# Editing an antibody Fv against UPF0235 protein DGT21_01215

Target, UPF0235 protein DGT21_01215 from the Terrabacteria group: MAAIRLPLRVTPKASRDEIIGWRNERLAVKVTAPPVEGAANEAVIKLLSKTLKLRASDLSIVSGHNSRDKVIAIDGCDMGQLREKLARALES

Starting antibody Fv: VH: QVQLQQSGAELSKPGASVKMSCKASGYSSSDDEIHWIKQRPGQGLEWIGYIDEGDGETEYNQNFKDKATLTADKSSSTAYMELSSLTSEDSAVYYCARSFNRIRYWGQGTTLTVSS VL: DIQLTQSPSSLAVSAGDNVTMSCKSSQSLLNSWIEINLLAWYQQKPGQSPKLLIYWASNRDSGVPDRFTGSGSGTDFTLTISRVQVEDLAIYYCHQTFSGTTFGGGTKLEIK

The two are predicted to dock like this:
Amino acid sequence: MAAIRLPLRVTPKASRDEIIGWRNERLAVKVTAPPVEGAANEAVIKLLSKTLKLRASDLSIVSGHNSRDKVIAIDGCDMGQLREKLARALES
Amino acid sequence: QVQLQQSGAELSKPGASVKMSCKASGYSSSDDEIHWIKQRPGQGLEWIGYIDEGDGETEYNQNFKDKATLTADKSSSTAYMELSSLTSEDSAVYYCARSFNRIRYWGQGTTLTVSS
Amino acid sequence: DIQLTQSPSSLAVSAGDNVTMSCKSSQSLLNSWIEINLLAWYQQKPGQSPKLLIYWASNRDSGVPDRFTGSGSGTDFTLTISRVQVEDLAIYYCHQTFSGTTFGGGTKLEIK
Repeated sequence: MAAIRLPLRVTPKASRDEIIGWRNERLAVKVTAPPVEGAANEAVIKLLSKTLKLRASDLSIVSGHNSRDKVIAIDGCDMGQLREKLARALES
Repeated sequence: QVQLQQSGAELSKPGASVKMSCKASGYSSSDDEIHWIKQRPGQGLEWIGYIDEGDGETEYNQNFKDKATLTADKSSSTAYMELSSLTSEDSAVYYCARSFNRIRYWGQGTTLTVSS
Repeated sequence: DIQLTQSPSSLAVSAGDNVTMSCKSSQSLLNSWIEINLLAWYQQKPGQSPKLLIYWASNRDSGVPDRFTGSGSGTDFTLTISRVQVEDLAIYYCHQTFSGTTFGGGTKLEIK
């Protein structure tokens, strides 16, 4: 089964690291890290790992390294598990 | 508790410009986006656009790109909207709001009246 | 551009009645990732700012009485108010954020 590819919309320099909701079929996330691409990308991986309870090694940016619109490859869970993790994260 | 306090009512003439404000106060964790919504008397709600206070990113409803300019000052937690080239069609209540998939925090509204 | 059409535009009922109002979207609002509809309902009482009632089509916001029920999926959504009370006099708006941001035209509820 191919790795899940989750599209994101990333906003750097935010007040907190947080998964916010959905914008145009992209998971909207905010990170405190500055808009230096390496820092924001690391912050996104950490945020998703912590919030969705996934290993950081199972997450990789596969598109949009220098863009606010990114795609994250997710190994280590199936789509049903991902949906449950995302729903729990967005209920708060 | 987040509170959004908007500036007072405005009376303006056609052709002028007006700048109104929206100041956030109280406990707010990460909601840096300010959305603006127009409501003409007896009519529905119309989304104008948003600004992100963190990095200044904006997005506008196409109908308002030449009408509204959104700015923000993160240090004072205040967002601003300037409306230009005013006409009677701009007479409305203007709301600011935080969040975007579901709007929990609305300002009290600023009433703009444009009359000759 | 997604259009939201609300019906009826207005209605008048007696206190204690049940009411139902409709919001129809020109496109599906179902998010394919988590299978939730990005549709919210707001109440606007005379002279007040809108207040969030329902998000994700069917979830009541905190503090909203359980007599307010949202339902529907895809393109067809319904707000139902059971045992309508005098303080429910308001205009009700639906709102989508699936693509861009759109509000419906509103349904005005009056209490006889």

Antibody residues are marked heavy or light and numbered sequentially along each chain. All other residues are the target's.

At the starting site, acidic heavy-chain residues face the target's R9, R23, K30 and R68. CDR-H3 lies against the strand from I20 to R23, while light-chain loops reach W22 and the helical residues M79, R83, L86 and L90. All structures and binding outcomes here are computed rather than measured.

## 1. Light W33->E

What happens when glutamate replaces light W33, a CDR-L1 residue touching I4, R5, L6, P7, W22 and M79?

Prediction: The design underperforms the start in silico. Glutamate touches only P7, so lost packing is a likely cause. The start remains the working design.

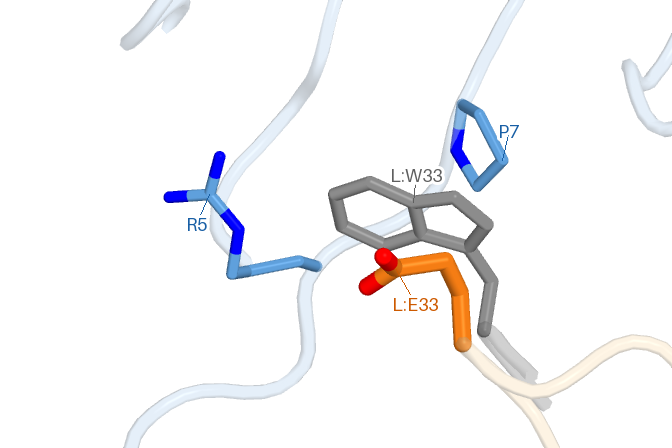
Light W33->E beside target R5 and P7, with the old side chain gray, the new one orange and target residues blue. Each close-up shows one of several predicted models, with close polar atoms joined by dashes; a bond that most other predictions lack is treated as absent in the text.

## 2. Light N31->V

Light N31, in CDR-L1, rests against W22. How does valine fare there?

Prediction: Predicted affinity is about unchanged, and the edit is not kept. Valine touches W22 and E25, suggesting that another compact side chain can fill this space.

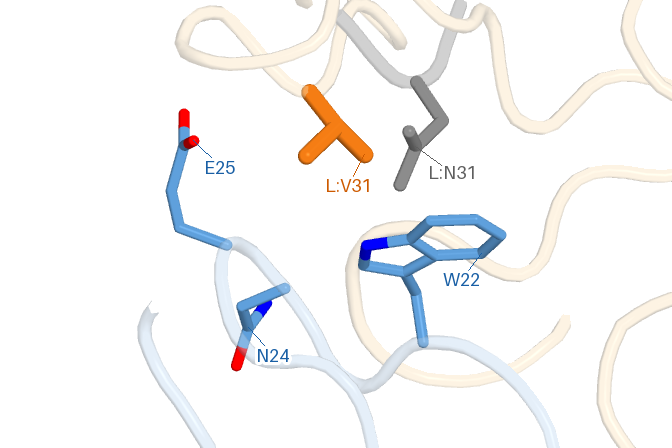
Light N31->V with target W22, N24 and E25.

## 3. Light T97->S

Light T97, in CDR-L3, only grazes W22. What does removing its methyl group do?

Prediction: Predicted affinity rises, and this becomes the working design. Serine is equally peripheral, but hydrogen bonds appear from the light S32 backbone to E25 and from light S99 to N24. The benefit may come indirectly, through how the loops settle.

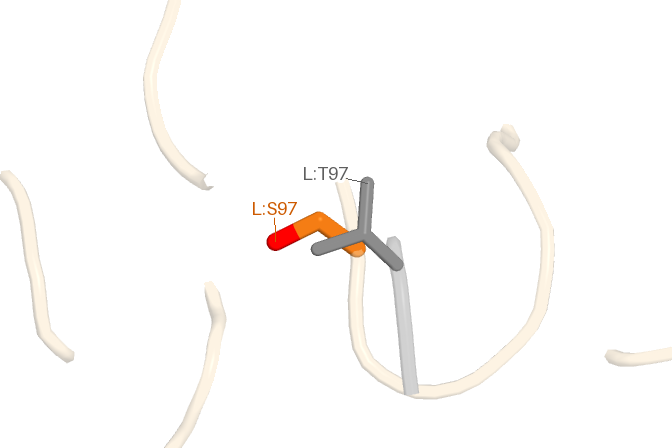
Light T97->S, with no target residue near enough to draw.

## 4. Light N31->Q

What if the amide of light N31, next to W22, is extended by one carbon?

Prediction: Predicted affinity falls sharply below that of the working design. Glutamine still touches W22 and hydrogen-bonds to the E25 backbone, but light S32 loses its bonds to E25. The extra length may displace the loop.

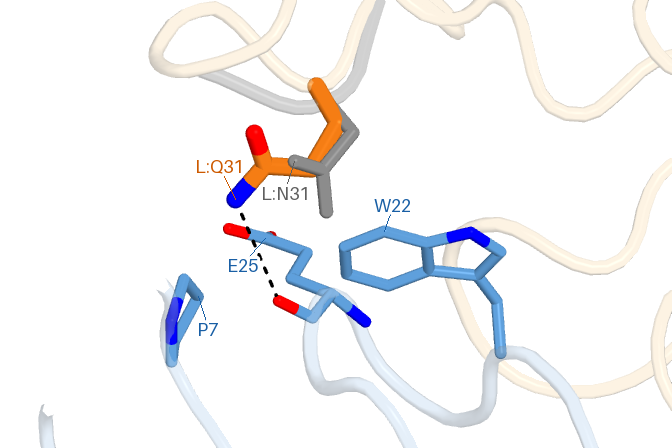
Light N31->Q with target P7, W22 and E25.

## 5. Light I34->L

Light I34, in CDR-L1, nestles against W22, R83 and L86. How does its isomer leucine compare?

Prediction: It underperforms in silico, so isoleucine stays. Leucine touches the same residues, and the contacts do not explain the decline.

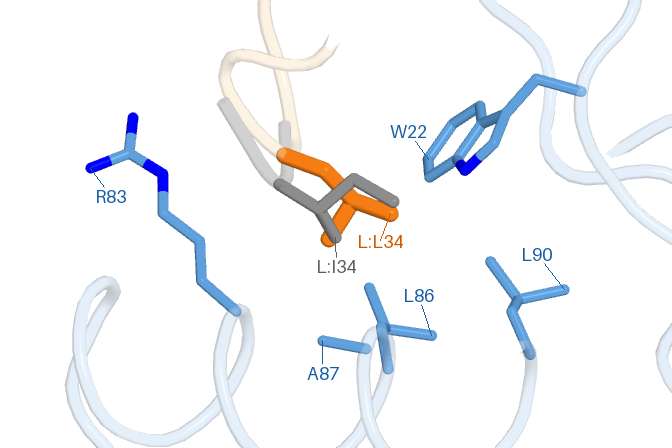
Light I34->L with target W22, R83, L86, A87 and L90.

## 6. Heavy D32->L, heavy F100->L, light W33->E

Heavy D32 (CDR-H1) pairs with K30, heavy F100 (CDR-H3) covers I20 to R23 and A28, and light W33 spans I4 to P7, W22 and M79. What comes of changing them together?

Prediction: The combination is predicted to be damaging and is dropped. The antibody shifts: heavy L32 makes no lasting contact, heavy L100 only brushes I20 and L90, and light E33 touches R5 and P7. Both the lost salt bridge and the thinner packing could contribute.

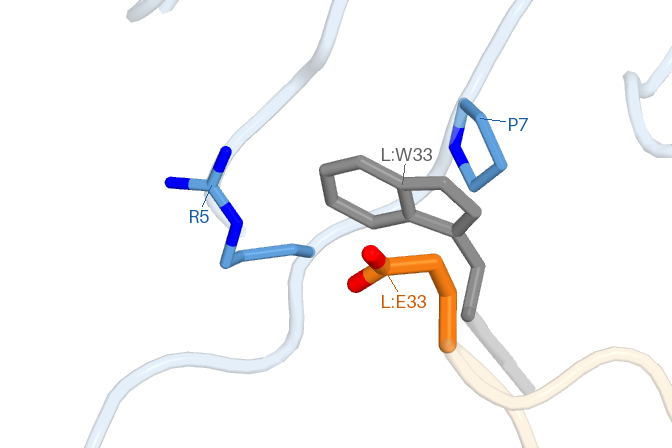
Light W33->E with target R5 and P7.

## 7. Light N31->Y

How does an aromatic ring fare where light N31 meets W22?

Prediction: Predicted affinity decreases steeply. Tyrosine touches W22 and E25 and bonds to the E25 backbone, but the salt bridges from heavy D55 to R68 and heavy E57 to R9 disappear. Taken with valine and glutamine, this suggests a size limit at light position 31.

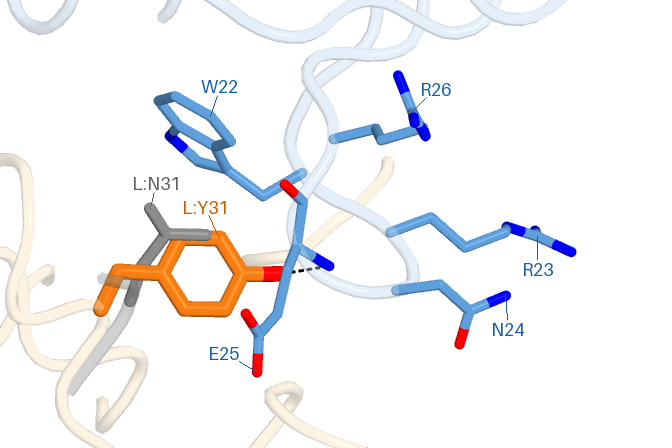
Light N31->Y with target W22 through R26.

## 8. Heavy F100->D

Heavy F100 lies across I20 to R23 and A28. What if a small acid takes its place?

Prediction: The edit is predicted to be severely damaging. Aspartate hardly reaches I20 and R23, and heavy N101 loses its hydrogen bond to the W22 backbone. Despite the nearby arginine, this surface appears to need nonpolar cover.

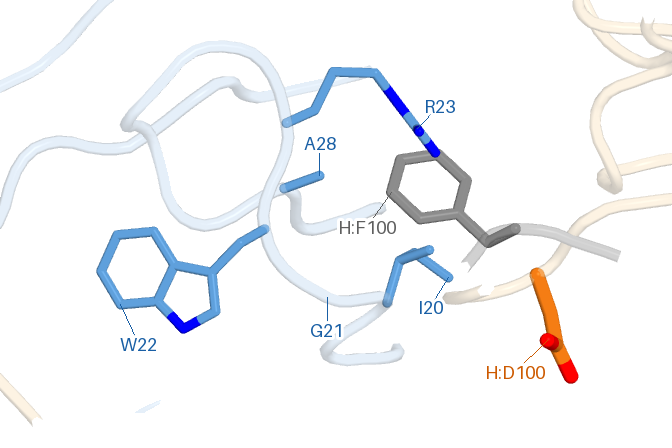
Heavy F100->D with target I20 through R23 and A28.

## 9. Heavy S29->D, heavy F100->H, light S99->I

Heavy S29 (CDR-H1) skims R16 and E18, heavy F100 covers the W22 strand, and light S99 (CDR-L3) hydrogen-bonds to N24. How do these edits fare together?

Prediction: Predicted affinity falls, and none is kept. Heavy D29 gains a salt bridge to R16, heavy H100 trades strand packing for a hydrogen bond to E18, and light I99 loses the N24 bond. The new polar contacts probably fail to repay the losses.

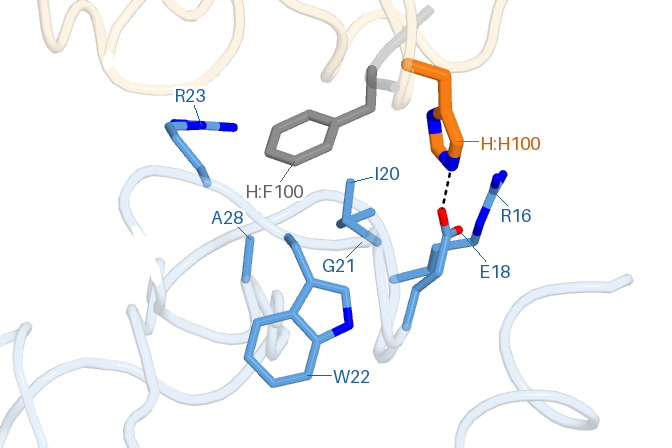
Heavy F100->H with target R16, E18, I20 through R23 and A28.

## 10. Heavy F100->L, heavy N101->D, light W33->E

Heavy F100 covers the W22 strand, its neighbor heavy N101 bonds to the W22 backbone, and light W33 spreads over the patch around P7. What follows when all three change?

Prediction: The combination outperforms the working design in silico and replaces it. Heavy L100 covers I20 to R23, heavy D101 keeps the backbone bond while fitting against G21 and W22, and light E33 touches only P7.

Design 6 shares two of these edits, so the difference may lie in gaining heavy D101, retaining heavy D32, or both. No single edit can take the credit.

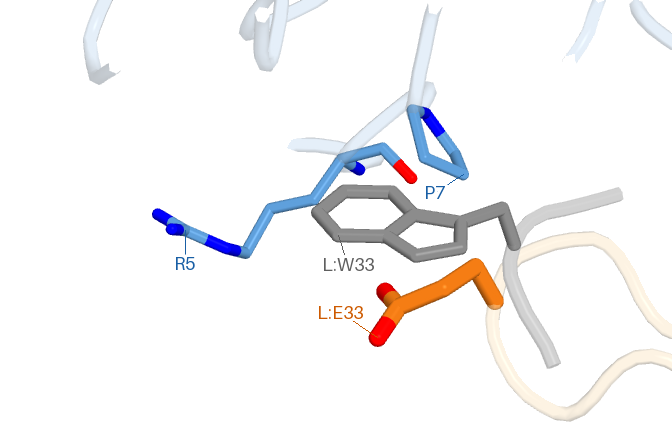
Light W33->E beside target R5 and P7.

## 11. Heavy D52->I, heavy R98->E, light Y55->V

Heavy D52 (CDR-H2) pairs with K30, heavy R98 (CDR-H3) sits near the like-charged R16, and framework residue light Y55 grazes A87 and E91. What does replacing them do?

Prediction: The design underperforms by a wide margin in silico. None of the new residues holds a stable contact with the target. Losing the K30 pairing may outweigh any relief of repulsion, though the effects cannot be separated.

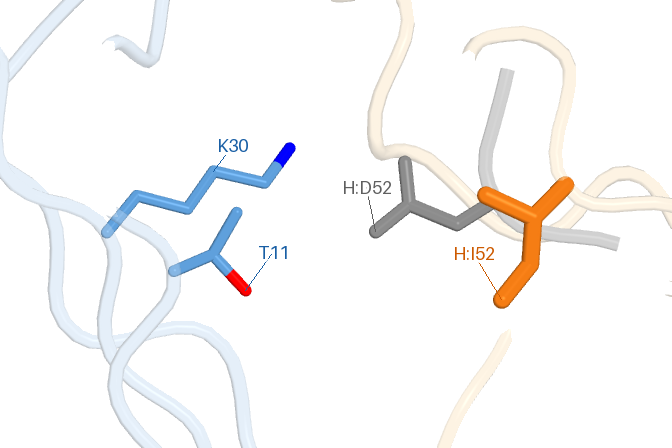
Heavy D52->I with target T11 and K30.

## 12. Heavy S28->D

Heavy S28, in CDR-H1, just reaches R16. How does an acid fare here?

Prediction: Predicted affinity decreases, so serine stays. Aspartate hydrogen-bonds to S15 and, through its backbone, to R16, but forms no salt bridge. The cost may lie elsewhere, as heavy E57 loses its pairing with R23 and heavy R102 its bond to the L90 backbone.

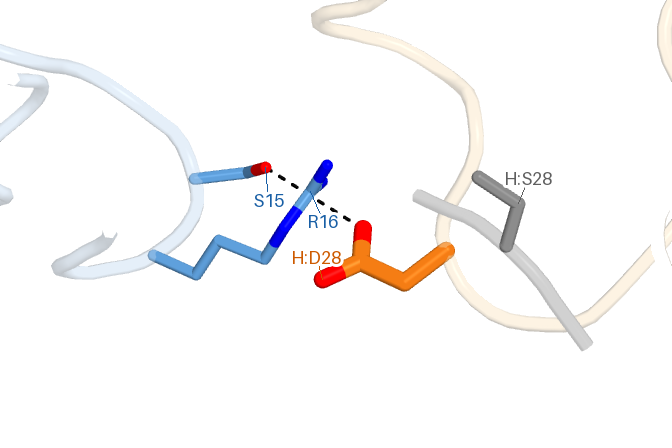
Heavy S28->D with target S15 and R16.

## 13. Heavy D52->F, heavy Y105->D, light G100->A

Heavy D52 pairs with K30, heavy Y105 (CDR-H3) brushes S92, and the backbone of light G100 (CDR-L3) bonds to N24. What is the joint effect of these edits?

Prediction: The set is predicted to be highly damaging. Heavy F52 lies against T11 and K30 but cannot form the salt bridge, heavy D105 has no persistent contact, and light A100 loses the N24 bond. As in design 11, removing heavy D52 is a plausible but unisolated cause.

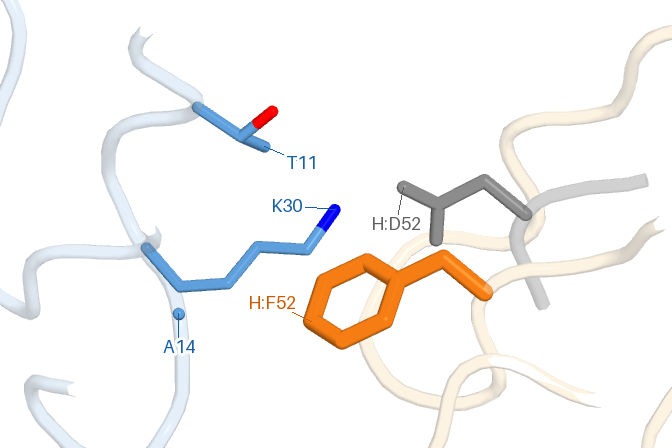
Heavy D52->F with target T11, A14 and K30.

## 14. Heavy D55->S, heavy R102->Q, light W56->H

Heavy D55 (CDR-H2) pairs with R68, heavy R102 (CDR-H3) bonds to the I20 and L90 backbones, and light W56 (CDR-L2) touches W22, L86, A87 and L90. How do smaller polar residues compare?

Prediction: Predicted affinity falls far below that of the working design. Only glancing contacts remain: heavy S55 with T11, heavy Q102 with L90, and light H56 with W22 and L90. Lost charge pairing, hydrogen bonding and packing may each contribute.

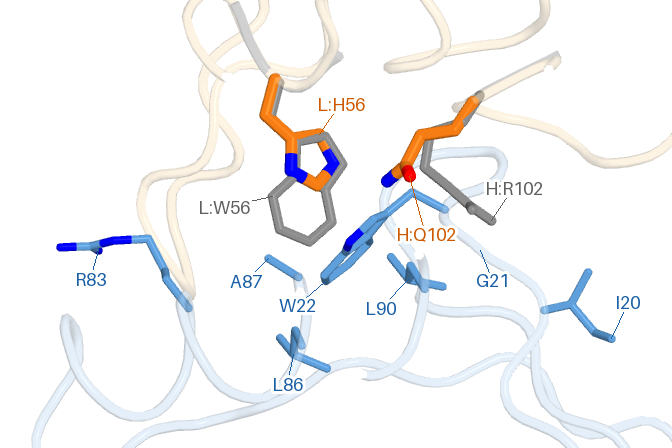
Light W56->H and heavy R102->Q with target I20, G21, W22, R83, L86, A87 and L90.

## 15. Heavy E33->Y

Heavy E33, in CDR-H1, touches I20 and forms a salt bridge with K30. What happens with tyrosine instead?

Prediction: Predicted affinity increases, and the edit joins the working design. Tyrosine rests against I20 and R23 and hydrogen-bonds to R23. Its ring and hydroxyl probably suit this partly nonpolar, partly charged surface, while heavy D52 still supplies a partner for K30.

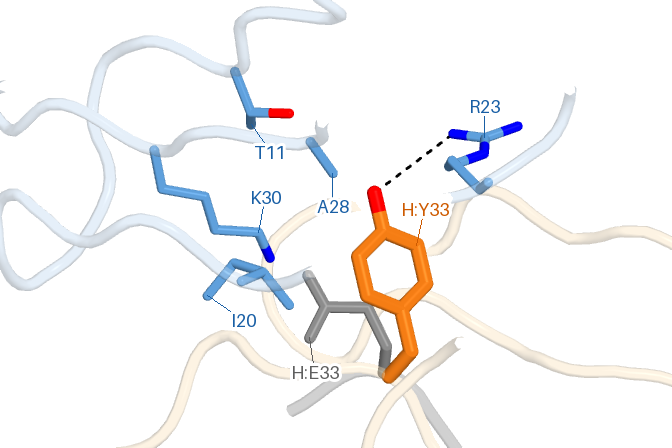
Heavy E33->Y with target T11, I20, R23, A28 and K30.

## 16. Heavy D101->I

Heavy D101 touches G21 and W22 and bonds to the W22 backbone. What does a branched hydrocarbon do here?

Prediction: Predicted affinity decreases greatly, and aspartate stays. Isoleucine still touches W22 but loses G21 and the hydrogen bond. Asparagine and aspartate can both make that bond, which suggests a need for a small polar side chain.

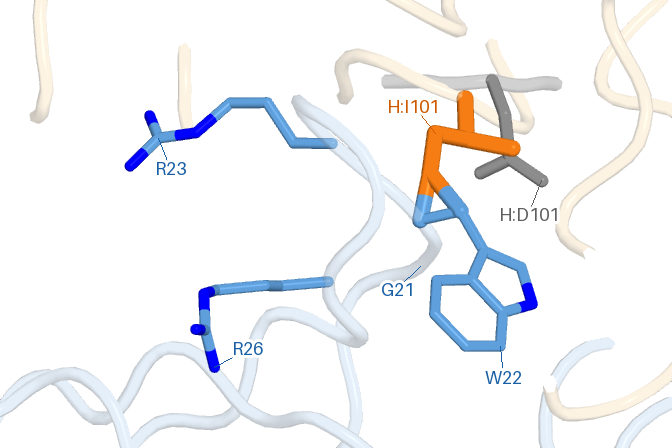
Heavy D101->I with target G21, W22, R23 and R26.

## 17. Light S99->K

Light S99 now only skims N24. How does lysine fare in its place?

Prediction: The edit is predicted to be tolerated, with no clear gain, and is not kept. Lysine also makes little contact with N24, so this position probably lies at the margin of the current interface.

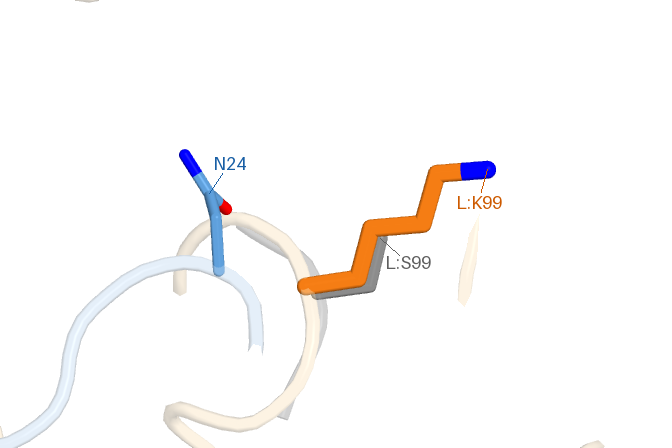
Light S99->K with target N24.

## 18. Heavy Y50->D, heavy S99->D, light I36->L

Heavy Y50 (CDR-H2) hydrogen-bonds to R23, heavy S99 (CDR-H3) grazes I20, and light I36 (CDR-L1) leans on W22 and R83. What do these edits do together?

Prediction: Predicted affinity holds roughly level, and the working design stands. Heavy D50 forms a salt bridge with R23, heavy D99 brushes S92, and light L36 keeps the same partners. Heavy E57 loses its own R23 bridge, so gains and losses may cancel.

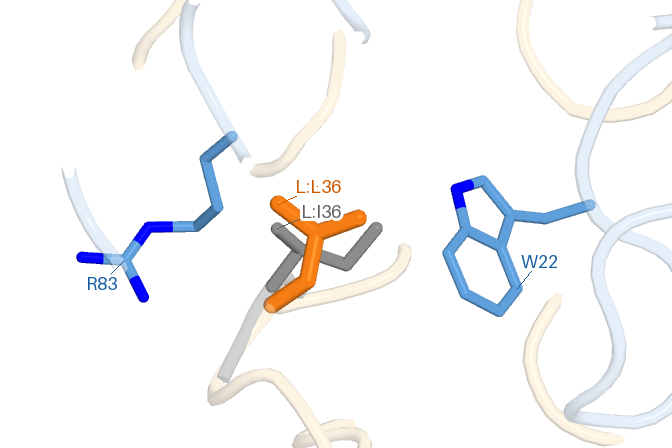
Light I36->L with target W22 and R83.

## Which design comes out best?

Design 15 is the best, far outperforming the start in silico. It carries heavy E33->Y, heavy F100->L, heavy N101->D, light W33->E and light T97->S, and its interface is predicted with confidence.

Final Fv: VH: QVQLQQSGAELSKPGASVKMSCKASGYSSSDDYIHWIKQRPGQGLEWIGYIDEGDGETEYNQNFKDKATLTADKSSSTAYMELSSLTSEDSAVYYCARSLDRIRYWGQGTTLTVSS VL: DIQLTQSPSSLAVSAGDNVTMSCKSSQSLLNSEIEINLLAWYQQKPGQSPKLLIYWASNRDSGVPDRFTGSGSGTDFTLTISRVQVEDLAIYYCHQSFSGTTFGGGTKLEIK

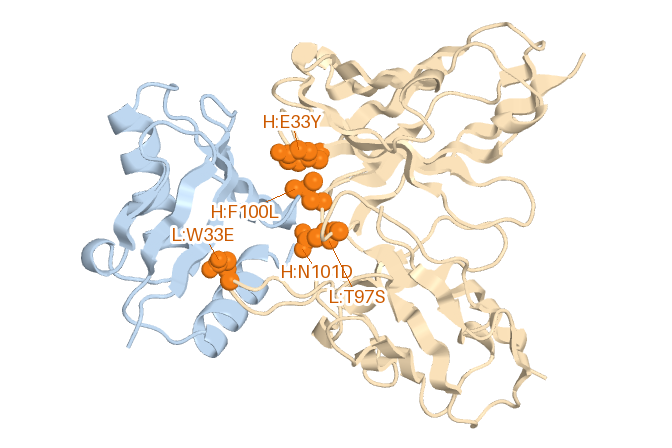
The whole final complex, with the target pale blue, the antibody pale orange and the side chains that differ from the start as orange spheres.

## What does this target want from a binder?

The predictions favor close cover of the strand from I20 to R23. That means tyrosine at heavy 33, a hydrophobic side chain at heavy 100, and a small polar one at heavy 101 to bond with the W22 backbone.

Around this core, they favor acids at heavy 52, 55 and 57 facing K30, R68, R9 and R23. Light I34, light I36 and light W56 provide nonpolar packing against W22 and the nearby helix, while heavy R102 bonds to the I20 and L90 backbones. Except for light I34, support for these positions comes only from modelled contacts and combined edits. The predictions also favor a compact residue at light 31 and serine at light 97.

They argue against an acid at heavy 100 or heavy 28, isoleucine at heavy 101, leucine at light 34 and added bulk at light 31. Glutamate at light 33 depends on context: it is predicted to be damaging alone, yet belongs to an advantageous combination. A new hydrogen bond or salt bridge is best judged alongside what the rest of the modelled interface gives up.